Scientist: How does a small helical binder cover a greasy patch of helices while accommodating the charges around its rim? The target is Dedicator of cytokinesis protein 1-like: MWSAFDGEVFQIGRTKGLPFLQDTLDALFNIMMENSDSDTFDTLVFDSLVFIIGLISDRKFQHFNPVLETYIRKHFSATLAYTKLTKVLKNYVENAERLTEQLLKAMKALEYIFKFIVRSRVLFNQLYENKGEADFMESLRNLFTSFNEMMNLNSENTGMVKFPSHVHYVSICIMLPYG

The starting minibinder has two helices: EEEEEEEEEEEKEELLERLQEAADEFLDEKGEVKLEEVKGEGEEMKEKVKKETRKLKRAFRRLIKALVEFYYAN

In silico complex, binder last:
């Protein structure tokens, strides 16, 4: 019934890239939620999320930051993502020497990664009345302690974790992350 | 003098191609790693990995196109 106008209405959408960003992020978190009893896809989803965040952090695309903020606040619904994202991030931090490239990319996306974690926990609390909140807060403290330990090592030995200072490095990392 | 629009269109297409290739390469690598990890879990799981990877590649390419179009429109 509604055929030719579905595509056009979608493209005329108010926030120029929101439908495509929402579709992509929904696809990622649906993979994670549909496999909630398994960690099989967790690093694929995590690294893909880091890739997307890195992409829109480029100065060329920074006008999409409000779109990502809107997604997190209004459309994100993955209530169990907080456990999986925290676990992957912790693994990268604890294995930083072996997983240096993955960790470097994750740290560039860290602000948004934590926003997803926190929003996921808020949604979880709405369903389960703060079940496990003390354990969650402890896991966050442990993660931040690991970050602080890693950052102290980095300040004395700059070879392990090093961030480019500019948006161009995000674009280059996107182009060369796996070459 | 009046070649700014043509030169800008060439820059746009080059950027689009570079970003889409980077996304394709990223997802191809992640998909291959995951396929190796699930090699012993049977054909159904391998097909699921391939299907999700293809779906993500289409979504990433559409998103990148939207980002590039927005950048050059503003």
């Amino acid at each position: 019934m509604w055929s030719a106008f579905d595509g056009e209405v979608f493209q005329i959408g108010r926030t120029k890239g929101l439908p495509f960003l929402q579709d992509t992020l929904d696809a990622l978190f649906n993979i994670m939620m549909e496999n909630s009893d398994s960690d099989t896809f967790d690093t694929l989803v995590f690294d893909s999320l880091v890739f997307i965040i890195g992409l829109i952090s480029d100065r060329k695309f920074q006008h999409f930051n409000p779109v990502l903020e809107t997604y997190i606040r209004k459309h994100f619904s993955a209530t169990l993502a907080y456990t999986k994202l925290t676990k992957v991030l912790k693994n990268y931090v604890e294995n930083a020497e072996r997983l240096t490239e993955q960790l470097l990319k994750a740290m560039k996306a860290l602000e948004y990664i934590f926003k997803f974690i926190v929003r996921s926990r808020v949604l979880f609390n709405q369903l389960y009345e703060n079940k496990g909140e003390a354990d969650f807060m402890e896991s966050l403290r442990n993660l931040f302690t690991s970050f602080n330990e890693m950052m102290n090592l980095n300040s004395e030995n700059t070879g392990m974790v090093k961030f480019p200072s500019h948006v161009h490095y995000v674009s280059i990392c996107i182009m060369l992350p796996y070459g | 003098e009046e070649e700014e629009e043509e030169e800008e269109e060439e820059e746009k297409e080059e950027l689009l191609e570079r970003l889409q290739e980077a996304a394709d390469e990223f997802l191809d690598e992640k998909g291959e790693v995951k396929l190796e990890e699930v090699k012993g879990e049977g054909e159904e799981m391998k097909e699921k990995v391939k299907k999700e990877t293809r779906k993500l590649k289409r979504a990433f390419r559409r998103l990148i196109k939207a980002l590039v179009e927005f950048y050059y429109a503003n």

Colleague: No binder here has been made or tested, so structures and outcomes alike are predictions. Each variant is compared with the reference, the best design so far.

Scientist: Binder Glu37, in the first helix, has no lasting target contact. Would glutamate 37 to lysine leave binding unaffected?

Colleague: No, predicted binding drops sharply, and no reliable complex emerges. The charge reversal may matter, but the contacts don't explain it.

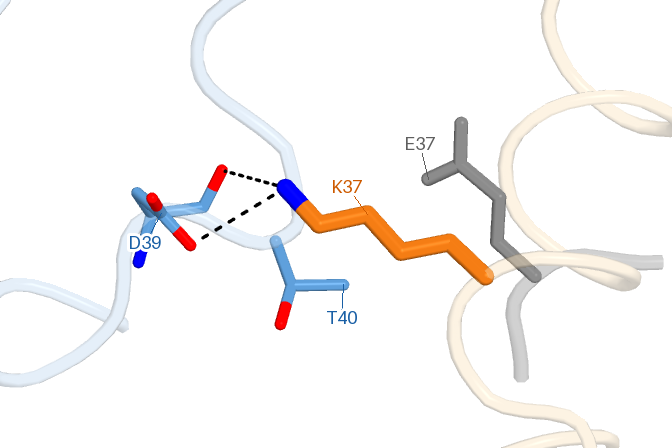
Glutamate 37 to lysine, old side chain gray and new orange, with target Asp39 and Thr40 in blue. Throughout, dashed lines are the polar contacts of just the one model drawn; the description keeps to bonds found in a majority of the models.

Scientist: Binder Glu25 has no steady partner, Lys48 meets target Asn35 and Phe41, and Tyr71 meets target Lys60 and Phe61. How would binding shift with glutamate 25 to phenylalanine, lysine 48 to histidine and tyrosine 71 to glutamate?

Colleague: It is predicted to weaken greatly, with no dependable placement. A charge beside target Phe61 could be costly, though no substitution is isolated.

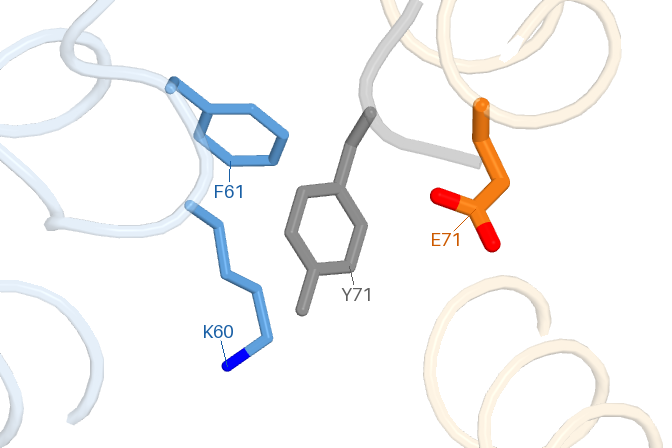
Tyrosine 71 to glutamate, overlaid on the reference pose, with target Lys60 and Phe61.

Scientist: Binder Leu27 grazes target Leu44 and Ser48, while Leu56 nestles among target Ala27, Leu28, Ile31 and Leu44. Do leucine 27 to methionine, lysine 48 to glutamate and leucine 56 to arginine favour or disfavour the complex?

Colleague: They strongly disfavour it in the prediction, and the arrangement becomes uncertain. Burying arginine among hydrophobic residues is one plausible cause.

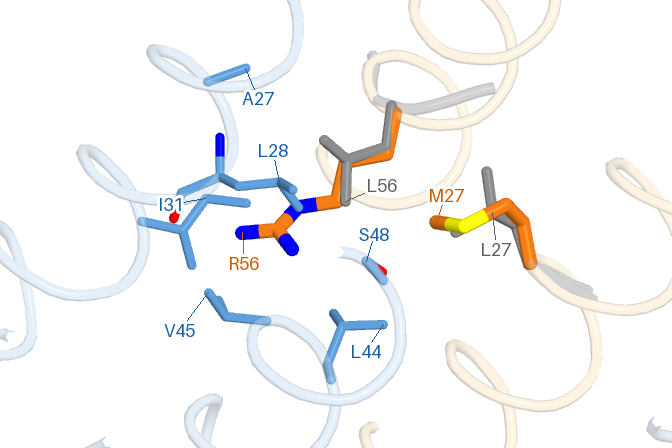
Leucine 56 to arginine and leucine 27 to methionine, overlaid on the reference pose, with target Leu28, Ile31 and Leu44.

Scientist: Binder Lys34 rests on target Thr40 and hydrogen-bonds to its backbone. Does lysine 34 to arginine improve, impair or maintain binding?

Colleague: It likely maintains predicted binding, so lysine stays. Arginine, another long hydrogen-bond donor, keeps both interactions, though binder Met45 leaves target Phe41.

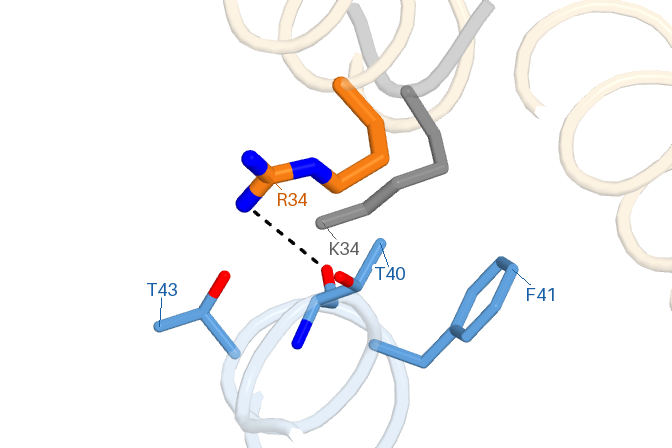
Lysine 34 to arginine, with target Thr40, Phe41 and Thr43.

Scientist: Binder Phe26 lies against target Asp47, Ser48 and Phe51. Would glutamate 25 to isoleucine, phenylalanine 26 to leucine and leucine 27 to methionine leave binding unaffected?

Colleague: No, computed binding falls steeply, leaving no trustworthy structure. Changing three neighbours together may disturb how the first helix sits.

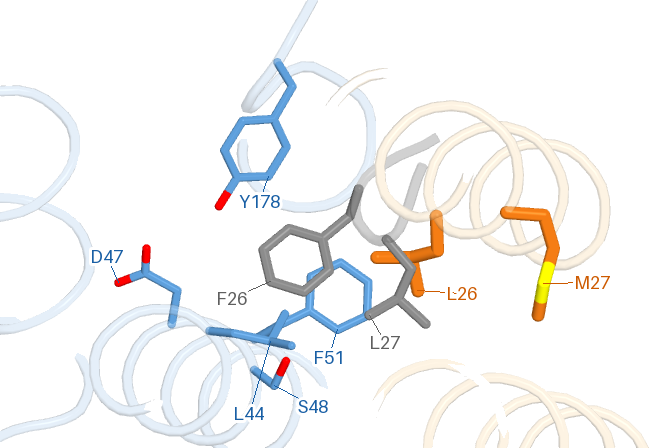
Phenylalanine 26 to leucine and leucine 27 to methionine, overlaid on the reference pose, with target Asp47, Ser48 and Phe51.

Scientist: Unlike Phe26 and Lys34, binder Glu29 makes no regular contact. How would binding shift with phenylalanine 26 to tryptophan, glutamate 29 to glycine and lysine 34 to glutamate?

Colleague: It is expected to weaken severely, and the new contacts are unresolved. Glycine may loosen the helix, tryptophan may crowd, and glutamate cannot donate lysine's hydrogen bond.

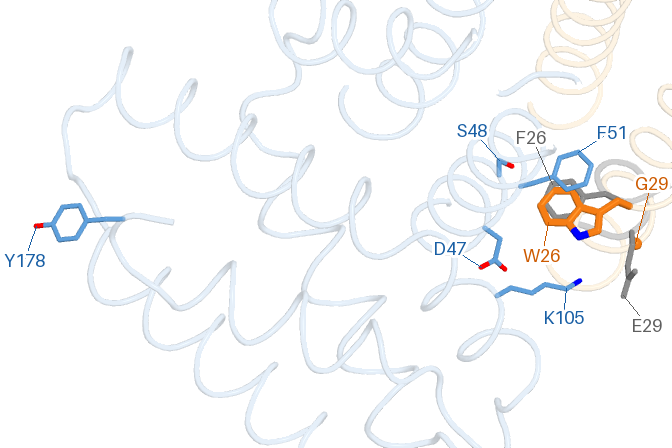
Phenylalanine 26 to tryptophan and glutamate 29 to glycine, with target Asp47, Ser48 and Phe51.

Scientist: Binder Tyr71, late in the second helix, leans on the target loop at Lys60 and Phe61. Is complex formation favoured or disfavoured by tyrosine 71 to alanine?

Colleague: Favoured, the prediction says, and this becomes the reference. Alanine touches only Phe61, while binder Leu63 gains target Ile52 and binder Met45 loses target Phe41. Removing the bulky ring may let the helix settle better.

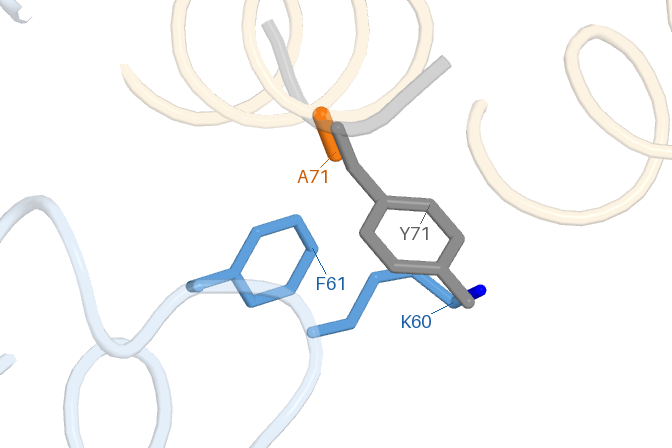
Tyrosine 71 to alanine, with target Lys60 and Phe61.

Scientist: Binder Tyr72 just brushes target Lys60. Estimate the effect of tyrosine 72 to phenylalanine.

Colleague: Predicted binding is maintained, and tyrosine stays. Phenylalanine finds no steady partner, though binder Met45 regains target Phe41. The hydroxyl seems unimportant.

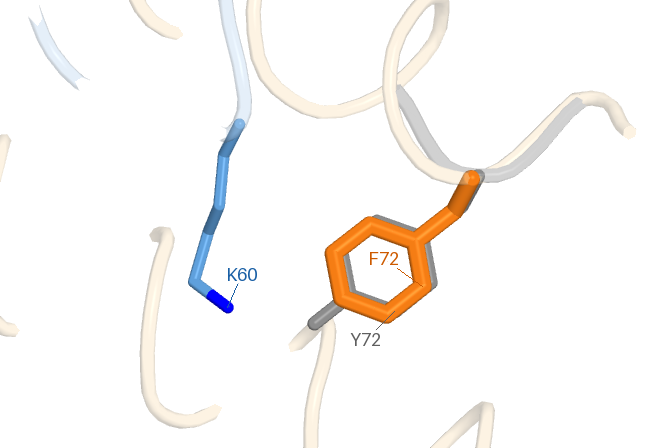
Tyrosine 72 to phenylalanine, with target Lys60.

Scientist: Binder Leu67 sits among target Leu55, Phe61 and Phe64. Is it true that leucine 67 to methionine leaves binding unaffected?

Colleague: No, predicted binding rises, and Met67 joins Ala71 in the reference. It keeps those partners and adds target Ile56, probably because its flexible, unbranched chain reaches farther into the hydrophobic pocket.

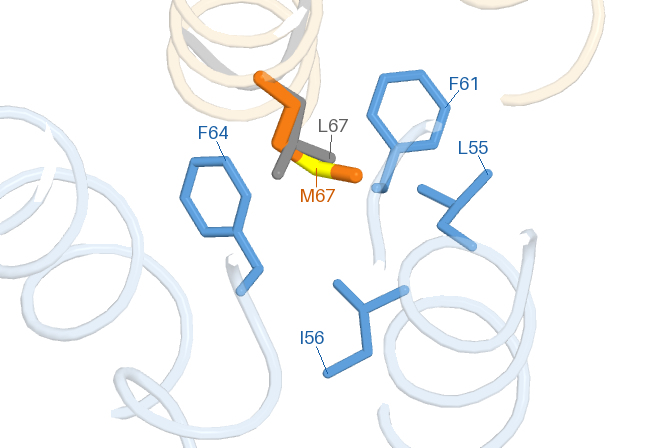
Leucine 67 to methionine, with target Leu55, Ile56, Phe61 and Phe64.

Scientist: Binder Leu15 touches target Lys60. How would binding shift with leucine 15 to lysine, phenylalanine 26 to leucine and leucine 27 to asparagine?

Colleague: Modelled binding weakens drastically, with no credible docking. Lysine might repel target Lys60, and asparagine might destabilise the helix, but their effects cannot be separated.

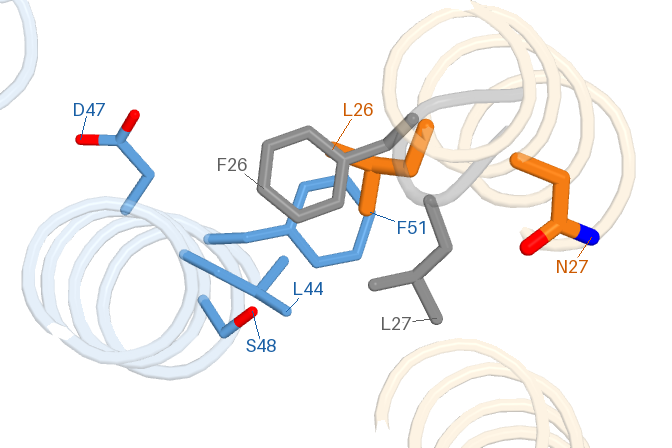
Phenylalanine 26 to leucine and leucine 27 to asparagine, overlaid on the reference pose, with target Leu44, Ser48 and Phe51.

Scientist: Binder Phe70 covers target Gly13, His63 and Phe64. Is the complex favoured or disfavoured by phenylalanine 70 to proline?

Colleague: Heavily disfavoured, as computed. Proline holds none of those contacts, and binder Leu15 and Ala71 lose target Lys60 and Phe61, respectively. Both the missing ring and a distorted helix could contribute.

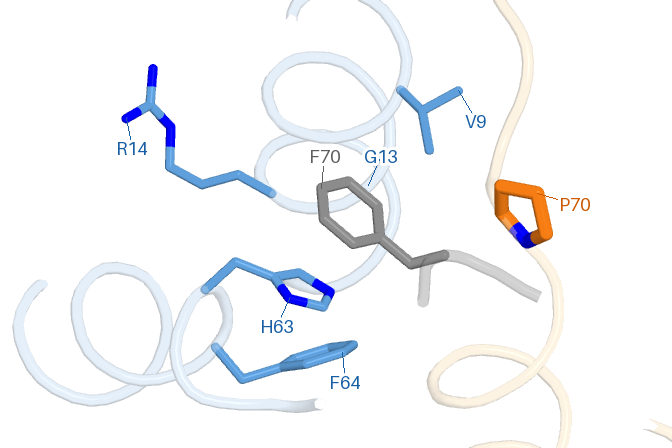
Phenylalanine 70 to proline, with target Gly13, His63 and Phe64.

Scientist: Binder Met67 contacts target Leu55, Ile56, Phe61 and Phe64. Does methionine 67 to phenylalanine improve, impair or maintain binding?

Colleague: It is predicted to impair it. The same partners remain, but binder Phe70 loses target Gly13. A rigid ring may fit this pocket less comfortably than methionine.

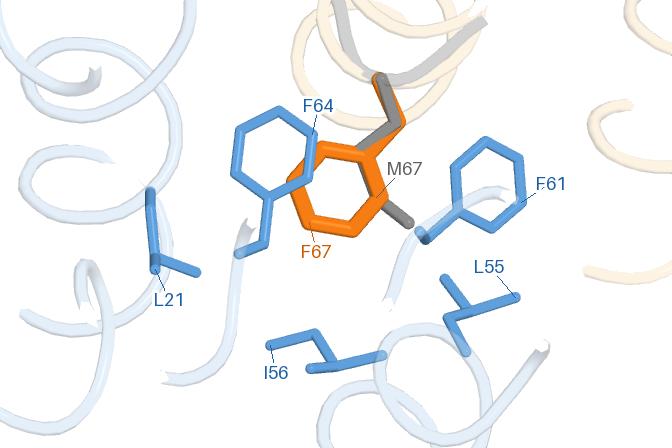
Methionine 67 to phenylalanine, with target Leu55, Ile56, Phe61 and Phe64.

Scientist: Binder Ala59 touches target Thr24 and hydrogen-bonds to it through the backbone. Binder Leu63 meets target Phe20, Leu21 and Thr24, and Ala71 meets target Phe61. Would alanine 59 to glutamate, leucine 63 to valine and alanine 71 to threonine leave binding unaffected?

Colleague: No, predicted binding drops. Threonine adds a hydrogen bond to target His63, but valine loses Thr24 and glutamate only skims it. Valine may be too short, and glutamate may repel target Asp23.

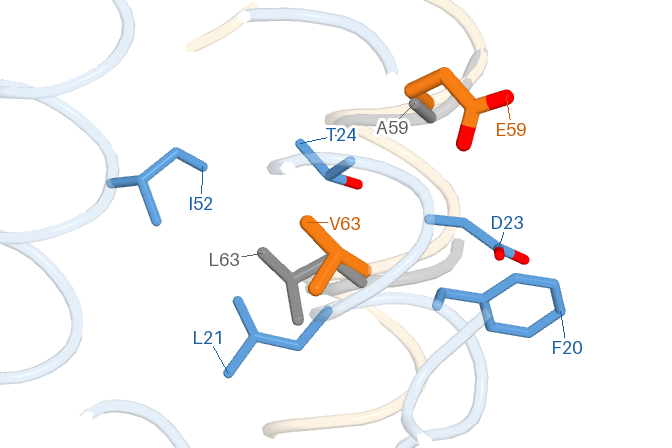
Leucine 63 to valine and alanine 59 to glutamate, with target Phe20, Leu21, Asp23 and Thr24.

Scientist: Binder Val49 rests against target Phe41. How would binding shift with valine 49 to proline?

Colleague: It is expected to weaken. Proline still reaches Phe41, but binder Lys48 no longer does, perhaps because proline strains the helix.

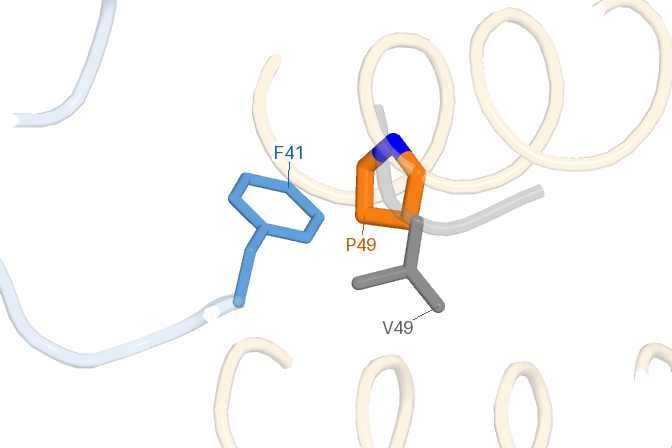
Valine 49 to proline, with target Phe41.

Scientist: Binder Ala23 touches target Phe51, and binder Ala66, like Leu63, touches target Phe20. Do alanine 23 to methionine, leucine 63 to methionine and alanine 66 to leucine favour or disfavour the complex?

Colleague: The prediction strongly disfavours it. All keep their partners and Met63 adds target Ile52, yet binder Met67 loses target Leu55 and Ile56. The combined bulk may prop the surfaces apart.

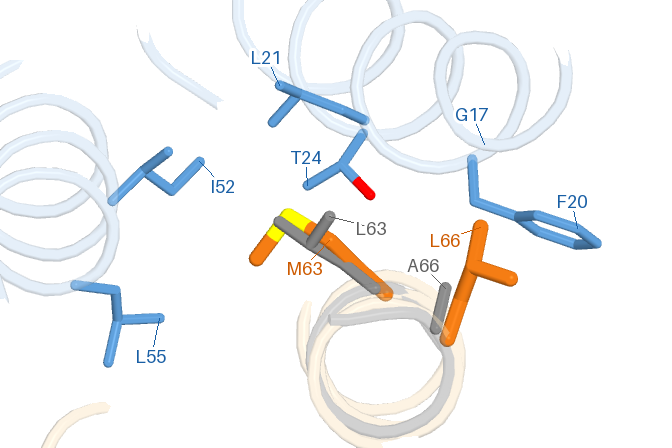
Leucine 63 to methionine and alanine 66 to leucine, with target Phe20, Ile52 and Leu55.

Scientist: Binder Lys55 lacks a steady partner, while Lys34 holds target Thr40 and Ala59 holds target Thr24. Estimate the effect of lysine 34 to leucine, lysine 55 to methionine and alanine 59 to lysine.

Colleague: Predicted binding improves, and all three enter the reference. Leu34 gives up the hydrogen bond but touches target Thr40 and Phe41, and Met55 covers target Ala27 and Ile31. Lys59 lies along target Thr24 and Ala27 and forms a salt bridge with target Asp23. Wider hydrophobic coverage and charge pairing may both help, though no single substitution can be credited.

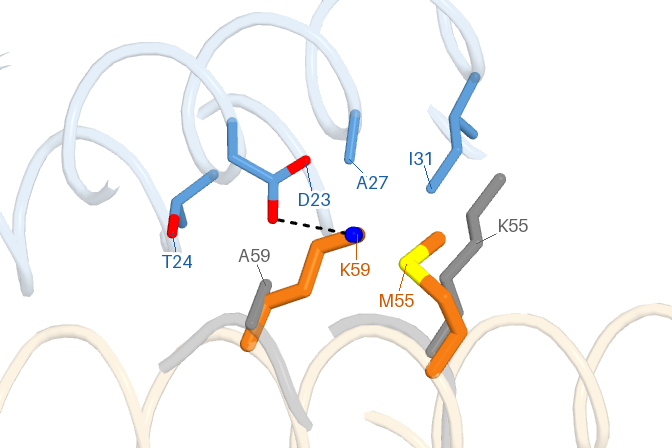
Alanine 59 to lysine and lysine 55 to methionine, with target Asp23, Thr24, Ala27 and Ile31.

Scientist: Binder Leu19 touches target Phe61, Lys48 hydrogen-bonds to target Asn35, and Phe60 spans target Thr24, Ser48, Phe51 and Ile52. Would leucine 19 to valine, lysine 48 to serine and phenylalanine 60 to methionine leave binding unaffected?

Colleague: Yes, essentially, in the prediction, so the reference stands. Serine loses the hydrogen bond and methionine keeps only Phe51 and Ile52, but valine adds target Leu55 and binder Glu11 pairs with target Lys60. Gains may offset losses.

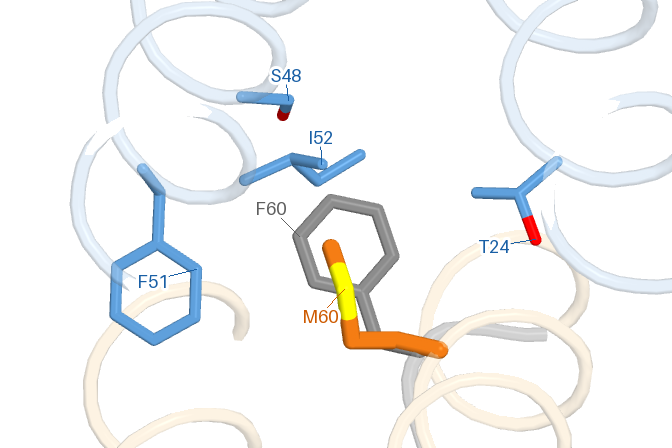
Phenylalanine 60 to methionine, with target Thr24, Ser48, Phe51 and Ile52.

Scientist: Binder Phe26 still meets target Asp47, Ser48 and Phe51. How would binding shift with phenylalanine 26 to leucine alone?

Colleague: Predicted binding hardly shifts, and phenylalanine stays. Leucine loses Ser48 and binder Met67 loses target Ile56, while binder Leu19 and Ala22 gain target Leu55 and Phe51, respectively. This suggests the earlier losses with Leu26 involve its accompanying substitutions, although the reference differs.

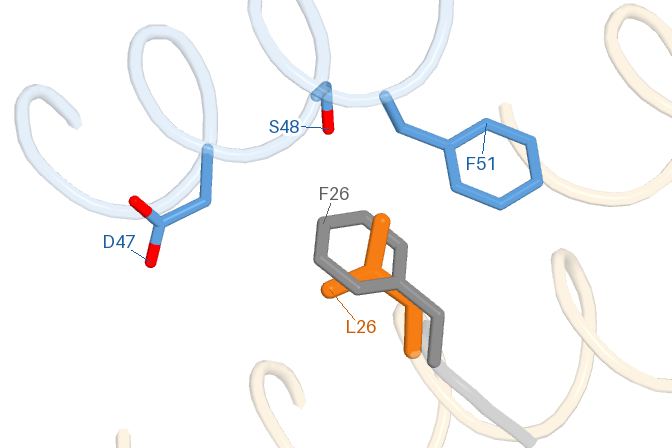
Phenylalanine 26 to leucine, with target Asp47, Ser48 and Phe51.

Scientist: Which design is best overall?

Colleague: The one carrying Leu34, Met55, Lys59, Met67 and Ala71, predicted to bind far better than the start: EEEEEEEEEEEKEELLERLQEAADEFLDEKGEVLLEEVKGEGEEMKEKVKKETRMLKRKFRRLIKAMVEFAYAN

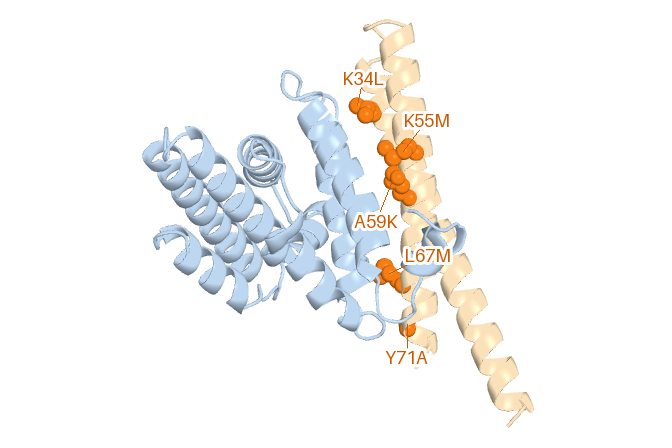
The final complex, target pale blue and binder pale orange, with side chains that differ from the start as orange spheres.

Scientist: What does this target want from a binder?

Colleague: The predictions favour a closely fitted hydrophobic face. Binder Phe26, Leu56, Phe60 and Leu63 cover the target helices, with leucine tolerated at 26, and Phe70 covers target His63 and Phe64. Flexible methionine suits binder position 67, and small alanine suits 71. At the rim, hydrophobic residues at 34 and 55 and a lysine at 59, facing target Asp23, are favoured as a set, while binder Lys30 pairs with target Asp47.

The predictions argue against proline in the second helix, phenylalanine at 67 and lysine at 37. Less certainly, since these substitutions come in groups, they discourage buried charge at 56, an acid at 59, replacing Leu27, and added bulk across 23, 63 and 66.